The starting design was an antibody Fv modelled against a bacterial cyclic nucleotide-binding domain-containing protein, where it lay across a set of strands and loops and reached the neighbouring helices. All structures here were predicted, and every verdict on binding was computed from them rather than measured.

Target sequence: MLANHDTDLASRLRDIGLFGGLPDEVLRMLAGSLEVQDLEPGHVIFREGESGRDMFVLLDGEIEVLKRSKRNLEARVAVLGPNDWFGEMSILDVMPRSATVQAISPSRVLRISAHDLDTLYRRDLKAYSLLVLNIAREMSRRLRVADGLLADFVANMLDEYMRPRMPPRRA

Starting design: VH: EVQLVESGGGLVQPGGSLRLSCAASGFTVSHYHMNWVRQAPGKGLEWVSWIISSLGSTYYADSVKGRFTISRDNAKNSLSLQMNSLRDEDTAVYYCARLLYGYFGRSLDVWGQGTTVTVSS VL: DIQMTQSPSSVSASVGDRVTITCRASQGIIHYLAWYQQKPGKAPKFLIYAASTLQSGVPSRFSGSGSGTDFTLTISSLQPEDFATYYCLQGWRTPFTFGGGTKVEIK

Predicted structure:
């Protein structure tokens, strides 16, 4: 069961951007050593403000990211699906969880602990470096999108300040 | 190359049944949420149904709930839509489509060319 | 359900014109909006993801903007191959919903 599971999982990992560029033998090692968890809808993987030293890869299902405003109103800020990963920020900056992450459908996640990352670092520094680079590339992509959204927000505020905004139309 | 090819459309009487198929190549259907979207003649696009990747939970638009069933055959790498109790308003081109997830979006990134369903007496 | 109101329903334009299409959501969708191009008899073609990110192979004359409820697709200099119907799609909450479409026609 586990041997067959590990082979199938290694093939599955090849489709995930986090593992991009990793050799097949590294993927097989990760598939054999990393924990897989099955989650029911409503399961909270971690809450905003908690301590944590692991990250997760969503293999299947649907996860929502929730963040509480300063006025204590919780809002969904993202929806994640297969091949997305999360929880990496607490590993990267060693800070409490930045958001609550909760399954909204039956889901399957791959857990990558700080220990798992240390093991990869010691065994294959090149593979570790590629994994960190893949995280950095995705964070850079997210930052560029967020900067664009901020620019649009500022432009909309300037338009509203200078004249009343009409509901559906701008030319 | 990533492709989706629909089949199984045709002419059917009101109250009848029809089963659509969608063959995928270049990717594994069970690794993605898969969707059906339809377009009535001269009309816009309407999302019909999806099936969650390997775990297989399903969701339907209210207009088809209870009448349509989405399913997947992993061995054939294909998606199916069983349509029962068909009505005139179900006449449309039916597309299968793959759901793309990203940090800032969910969108249908790969579409088949569609298969036509006509419900007429 | 989130309703997507797309306008105009059609526009007549000449090659070289700047064309602007708008899409408004009935509730906030942050930036979970995609744009599609559809030519007669063909499947929709994926153009823009996350309101503003162009898909690979999409000409730079296409651009998208907006967040929250108000979104815009702009074609800066219309080309003959751009005459088509354009749809927005919200991917924030199921059921996913499309705008009614904007047909861009030759003037």
């Amino acid at each position: 069961m586990l041997a067959n599971h590990d082979t199938d999982l290694a093939s599955r990992l090849r489709d995930i951007g986090l593992f991009g560029g990793l050799p097949d033998e590294v993927l097989r090692m990760l598939a054999g050593s990393l924990e897989v968890q099955d989650l029911e809808p409503g399961h909270v993987i971690f809450r905003e403000g908690e301590s944590g030293r692991d990250m997760f890869v969503l293999l299947d299902g649907e996860i929502e990211v929730l963040k509480r405003s300063k006025r204590n109103l919780e809002a969904r800020v993202a929806v994640l699906g297969p091949n997305d990963w999360f929880g990496e920020m607490s590993i990267l900056d060693v800070m409490p969880r930045s958001a609550t992450v909760q399954a909204i459908s039956p889901s399957r996640v791959l857990r990558i602990s700080a220990h798992d990352l240390d093991t990869l670092y010691r065994r294959d520094l090149k593979a570790y470096s590629l994994l960190v680079l893949n995280i950095a590339r995705e964070m850079s992509r997210r930052l560029r999108v967020a900067d664009g959204l901020l620019a649009d927000f500022v432009a909309n505020m300037l338009d509203e300040y200078m004249r009343p905004r009409m509901p559906p139309r701008r030319a | 190359e990533v492709q989706l090819v629909e089949s199984g459309g045709g002419l059917v009487q009101p109250g009848g049944s029809l089963r659509l198929s969608c063959a995928a190549s270049g990717f594994t259907v069970s690794h993605y949420h898969m969707n059906w979207v339809r377009q009535a003649p001269g009309k816009g696009l309407e999302w019909v149904s999806w099936i969650i990747s390997s775990l297989g939970s399903t969701y339907y638009a209210d207009s088809v709930k209870g009448r349509f069933t989405i399913s997947r055959d992993n061995a054939k790498n294909s998606l199916s839509l069983q349509m029962n109790s068909l009505r005139d308003e179900d006449t449309a081109v039916y597309y299968c489509a793959r759901l793309l997830y990203g940090y800032f979006g969910r969108s249908l990134d790969v579409w088949g060319q569609g298969t036509t369903v006509t419900v007429s007496s | 359900d989130i309703q997507m109101t797309q306008s105009p329903s059609s526009v007549s334009a000449s090659v070289g014109d700047r064309v602007t299409i708008t899409c408004r959501a009935s509730q906030g969708i942050i930036h979970y909006l995609a744009w599609y191009q559809q030519k007669p008899g063909k499947a929709p073609k994926f153009l823009i993801y996350a309101a503003s990110t162009l898909q690979s192979g999409v000409p730079s004359r296409f651009s998208g903007s907006g967040s929250g409820t108000d979104f815009t697709l702009t074609i800066s200099s219309l080309q003959p191959e751009d005459f088509a119907t354009y749809y927005c799609l919200q991917g924030w909450r199921t059921p996913f919903t499309f705008g009614g479409g904007t047909k861009v026609e030759i003037k």

Binder residues carry H: or L: for the heavy or light chain, target residues have no prefix, and numbering is sequential along each chain. At the start, CDR-H1 met R12 and D15, while CDR-H2 gathered around D60. CDR-H3 covered V79 to P82, formed a salt bridge from H:R106 to E62 and reached the helix at R142 and V145. The light chain lay along R76 to V79 and touched L149.

## Round 1: H:I52V

Swapping H:I52 for valine in CDR-H2 left computed binding about the same. Isoleucine had only grazed D60, G61 and S105, and valine still grazed D60 and G61, so the missing methyl group probably contributed little. The starting design remained the template, the design on which the next swap was made.

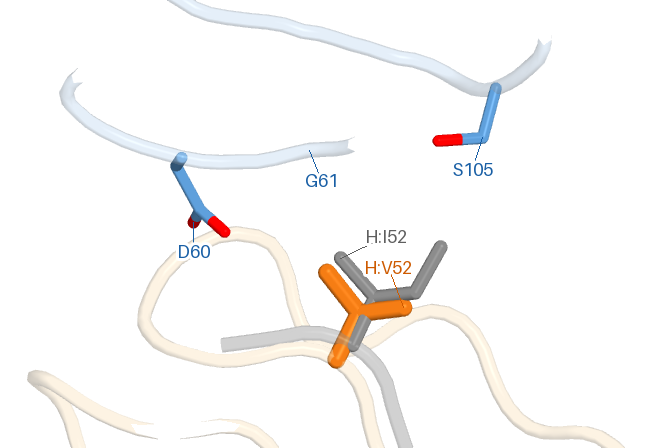
H:I52V near D60, G61 and S105, with the old side chain gray, the new one orange and target residues blue. Here and below, any dashes link polar atoms that lie close in one sampled model; some don't hold up in repeat predictions, and the text doesn't count them.

## Round 2: L:Y32W

L:Y32W in CDR-L1 was neither favored nor disfavored by the calculation and was not kept. Tyrosine's hydrogen bond to the V79 backbone gave way to tryptophan resting against R76, A78 and V79. H:G102 gained a backbone hydrogen bond with V79, but light-chain contacts with V77 and the H:Y101 bond to E62 disappeared, suggesting an even trade.

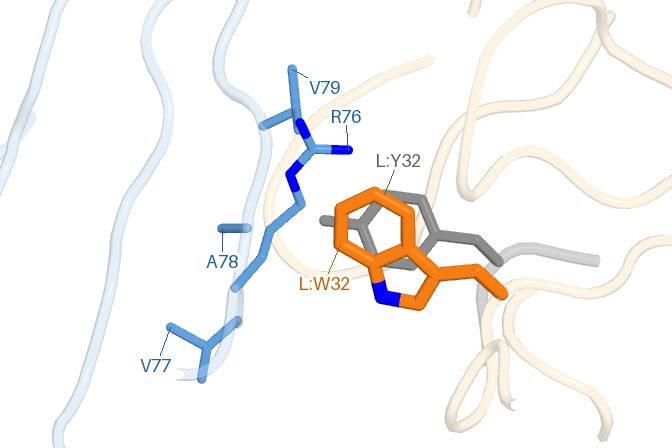
L:Y32W beside R76, V77, A78 and V79.

## Round 3: H:Y101T

With H:Y101T in CDR-H3, computed binding went up, and this variant became the template. Tyrosine had stretched over V79 to P82 and hydrogen-bonded to E62. Threonine sat against G81 and bonded to D84 instead. The H:G102 backbone also bonded to D84, while H:H31 gained packing against D15 and a backbone bond to N83. A short hydroxyl side chain seemingly let both loops settle against this polar patch.

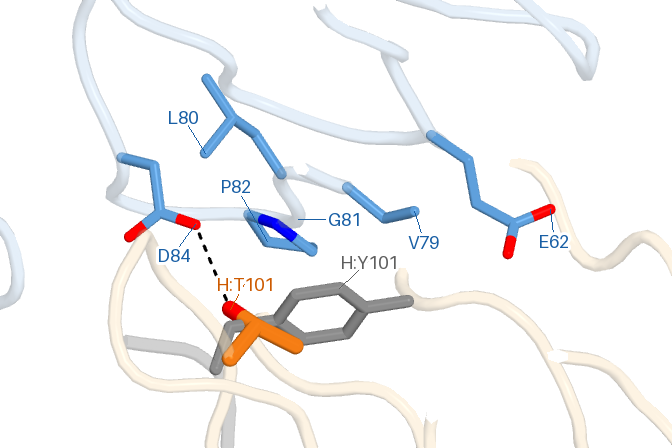
H:Y101T with E62, V79 to P82 and D84.

## Round 4: H:L55G

Removing a CDR-H2 side chain with H:L55G made no real difference to predicted binding, and the template stayed. Leucine had touched D60, P106 and S107 and made a backbone hydrogen bond to D60. Glycine held no lasting contact, though H:S54 now leaned against D60, perhaps compensating.

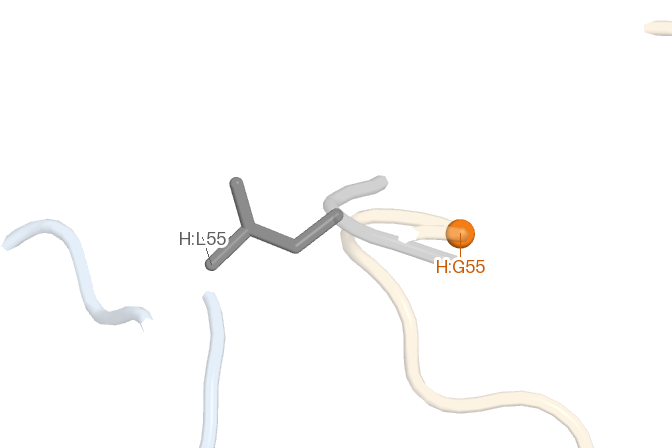
H:L55G, with the old binder laid onto the new pose and no target residue near enough to draw.

## Round 5: H:L55W

The bulky H:L55W also left computed binding level and was set aside. Tryptophan covered leucine's partners plus R108 but lacked the backbone bond to D60, while H:H33 regained a bond to the G61 backbone. Side-chain size appeared to matter little here.

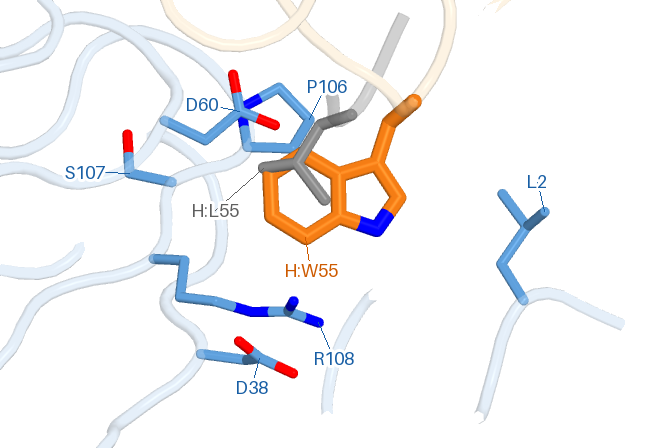
H:L55W among target residues including D60, P106, S107 and R108.

## Round 6: H:H31L

The CDR-H1 variant H:H31L was expected to be a weaker binder, so histidine stayed. Leucine still lay against R12 and D15, but the hydrogen bond to D15 and the backbone bond to N83 were gone, as was the H:T101 bond to D84. Nonpolar bulk apparently could not replace a hydrogen-bonding partner for the aspartate.

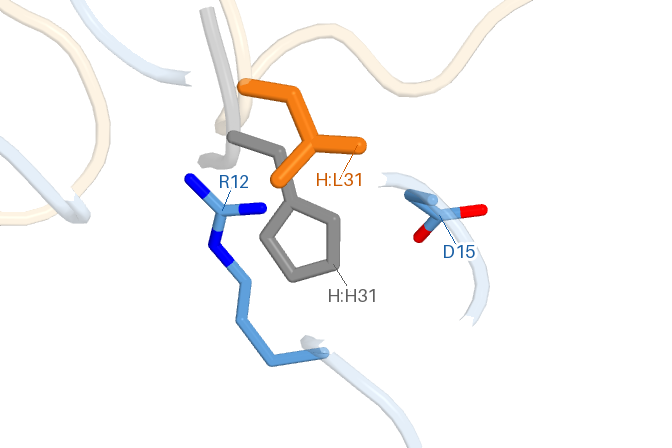
H:H31L next to R12 and D15.

## Round 7: H:T101H

The calculation disfavored H:T101H, and threonine was retained. Histidine touched G81 and P82 without bonding to D84. The backbone bonds from H:G102 to D84 and H:H31 to N83 vanished too. Like the original tyrosine, the ring may have been too large for that arrangement.

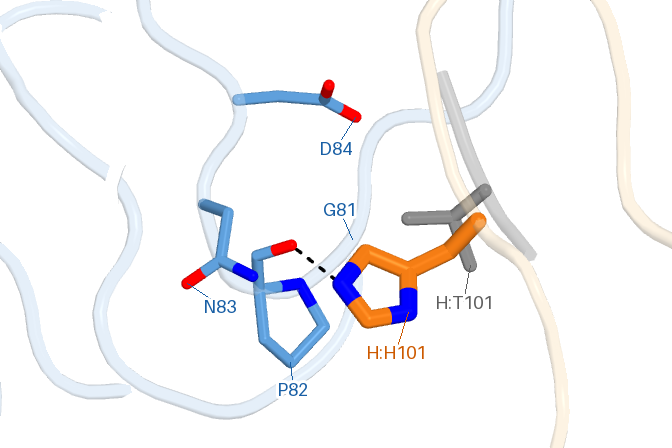
H:T101H alongside G81, P82, N83 and D84.

## Round 8: H:Y32D

Computed binding went down with H:Y32D in CDR-H1, which was dropped. Tyrosine had merely brushed N83, and aspartate made no stable contact, yet the H:H31 bond to N83 and the H:T101 bond to D84 were lost. The effect was probably indirect, through poorer loop support or a negative charge near an acidic surface.

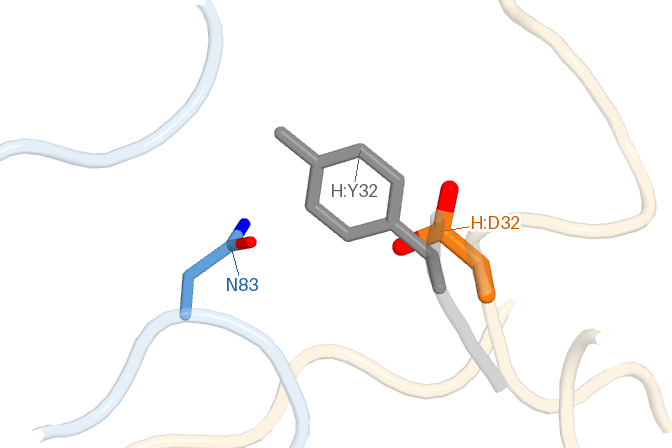
H:Y32D near N83.

## Round 9: L:Y32F

L:Y32F was predicted to bind about as well as the template and was not adopted. Without the hydroxyl, the bond to the V79 backbone disappeared, but the ring lay along V77, A78 and V79. Together with round 2, this suggested that an aromatic ring sufficed here.

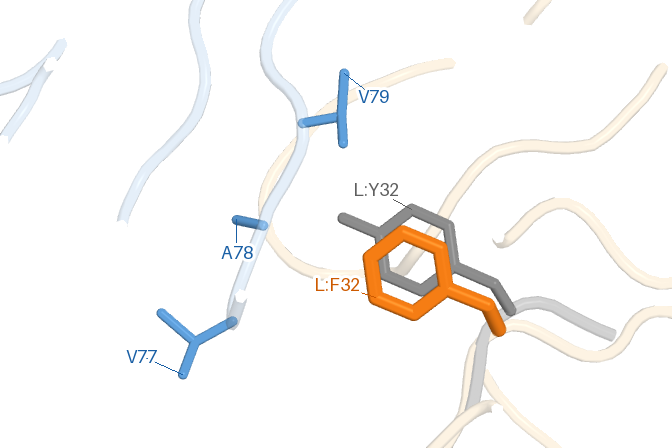
L:Y32F against V77, A78 and V79.

## Round 10: H:R106K

H:R106K in CDR-H3 sent computed binding sharply down, and arginine stayed. Lysine preserved both the E62 salt bridge and the V79 contact, so the local contacts did not explain the size of the drop. Elsewhere, H:H31 lost its bond to N83 and H:T101 its bond to D84. Arginine's broad, flat tip may have steadied a geometry that charge alone could not.

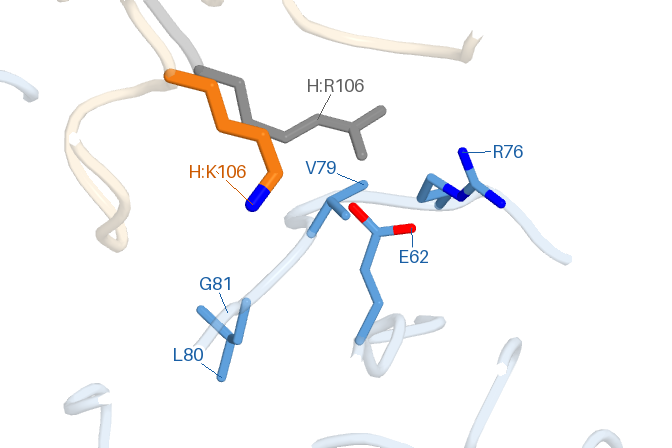
H:R106K with E62, R76 and V79 to G81.

## Round 11: H:S53R

H:S53R in CDR-H2 was disfavored by the calculation and discarded. Serine had hydrogen-bonded to D60 and touched P82. Arginine formed a salt bridge with D60 but also pressed against R12, where repulsion between like charges plausibly outweighed the gain.

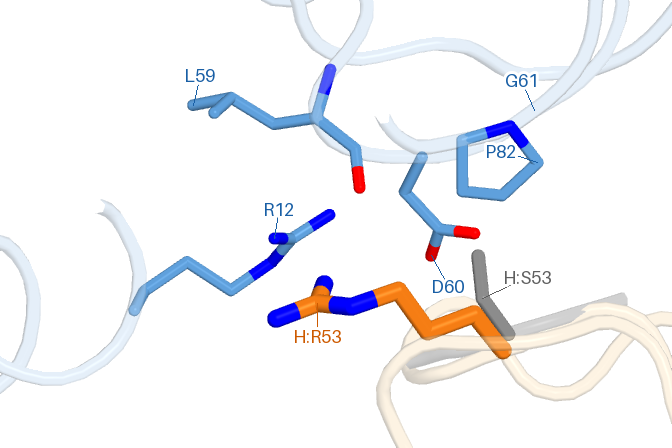
H:S53R among R12, L59, D60, G61 and P82.

## Round 12: H:F104M

The CDR-H3 swap H:F104M gave a design expected to be a stronger binder, and it became the template. Phenylalanine had contacted E138, R141, R142 and V145 on the helix, whereas methionine touched only R142 and V145. The contacts did not account for the gain, though a flexible nonpolar chain may have fitted the surface more comfortably.

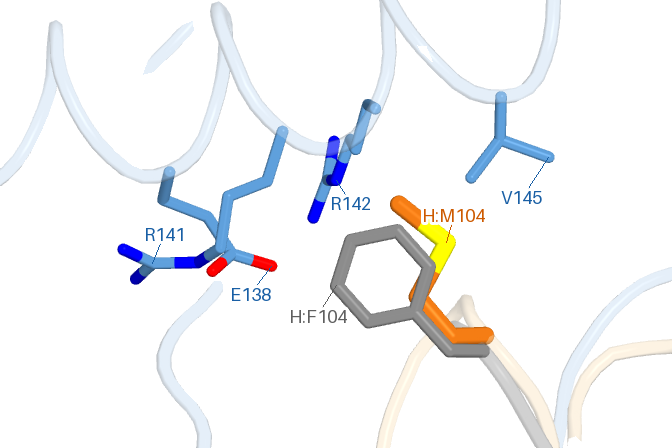
H:F104M beside E138, R141, R142 and V145.

## Round 13: H:H33I

Computed binding went up with H:H33I in CDR-H1, and the swap was carried forward. Both residues rested on P82, and isoleucine perhaps suited proline's nonpolar ring better. Further away, L:H31 gained contact with V145, while H:I52 lost contact with E62 and H:M104 with R142.

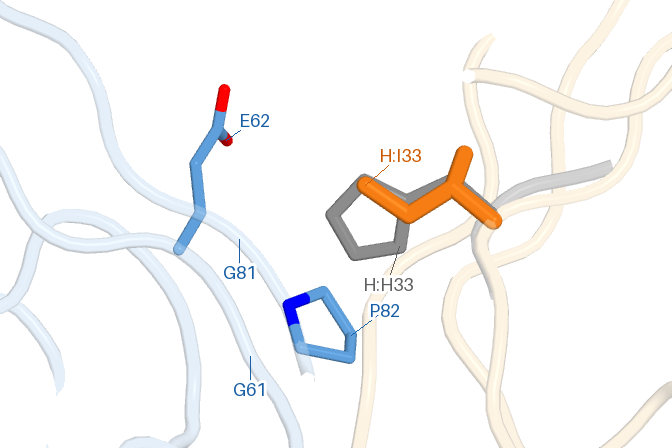
H:H33I with G61, E62, G81 and P82.

## Round 14: H:S54N

The calculation was indifferent to H:S54N in CDR-H2, so the template stood. Serine had only skimmed D60, and asparagine hydrogen-bonded to it through the backbone. The new amide side chain found no partner of its own, which may be why little changed.

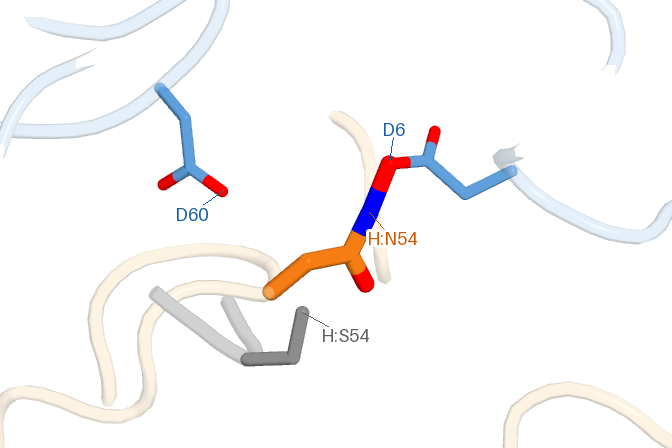
H:S54N near D6 and D60.

## Round 15: H:Y32H

Predicted binding held steady with H:Y32H, which was not kept. Tyrosine had lightly touched D15 and N83, and histidine brushed only N83. H:H31 lost its packing against D15, but the hydrogen bonds to N83 and D84 survived, so another ring seemed tolerable where aspartate had not been.

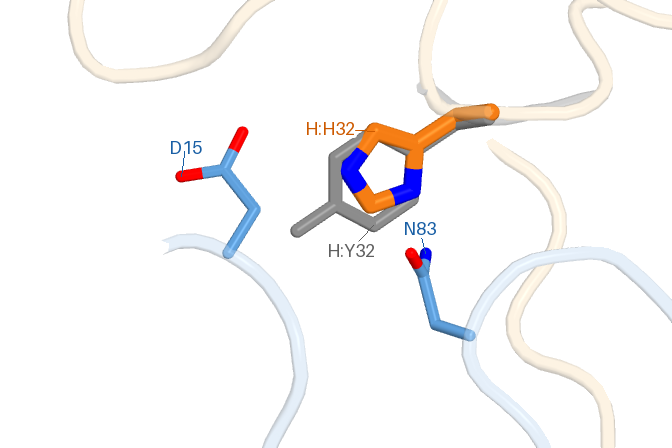
H:Y32H near D15 and N83.

## Round 16: H:R106F

The H:R106F variant was expected to be a much weaker binder and was dropped. Phenylalanine lay against V79 and L80 and removed the positive charge near R76, but it gave up the E62 salt bridge. Added nonpolar contact apparently could not make up for arginine's combination of charge and shape.

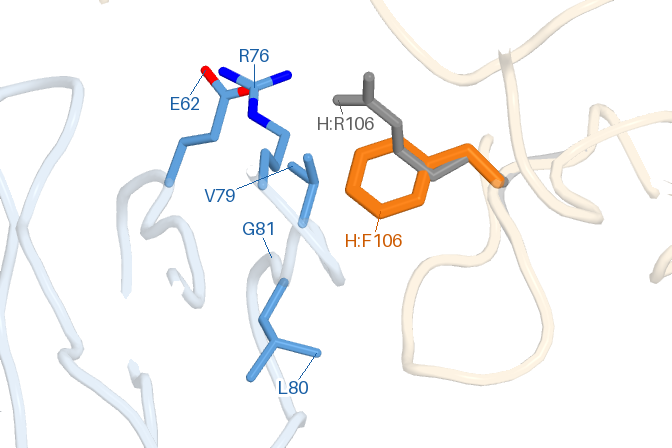
H:R106F with E62, R76 and V79 to G81.

## The final template

The best design came from round 13 and combined H:Y101T, H:F104M and H:H33I. It was expected to be a far stronger binder than the start, and its interface was predicted with confidence.

Final design: VH: EVQLVESGGGLVQPGGSLRLSCAASGFTVSHYIMNWVRQAPGKGLEWVSWIISSLGSTYYADSVKGRFTISRDNAKNSLSLQMNSLRDEDTAVYYCARLLTGYMGRSLDVWGQGTTVTVSS VL: DIQMTQSPSSVSASVGDRVTITCRASQGIIHYLAWYQQKPGKAPKFLIYAASTLQSGVPSRFSGSGSGTDFTLTISSLQPEDFATYYCLQGWRTPFTFGGGTKVEIK

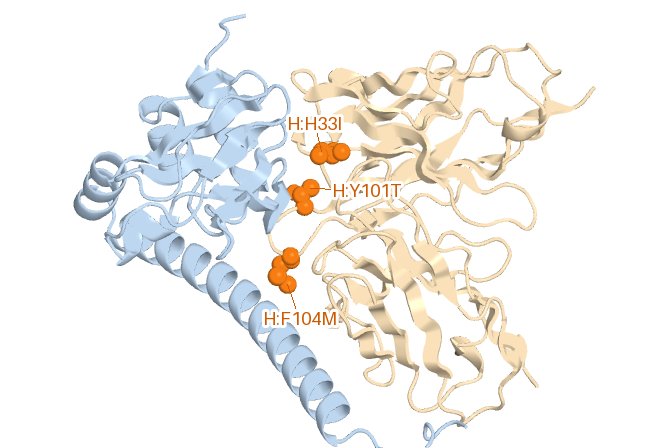
The final complex, with the target pale blue, the binder pale orange and the side chains changed from the start as orange spheres.

The predictions favored a binder anchored by polar contacts to the target's acidic residues: arginine at H:106 facing E62, histidine at H:31 facing D15, serine at H:53 facing D60, and a compact threonine at H:101 reaching D84. They also preferred aliphatic side chains to rings at two sites, with isoleucine at H:33 on P82 and methionine at H:104 on the helix near V145. L:32 accepted each aromatic tried, and H:52, H:54 and H:55 tolerated their swaps.

Replacing H:R106, even with lysine, carried the largest computed cost. The calculation also argued against a ring at H:101, leucine at H:31, aspartate at H:32 and a long positive side chain at H:53 near R12. Several disfavored swaps lost hydrogen bonds to N83 and D84, even from a distance, so those bonds appeared worth preserving.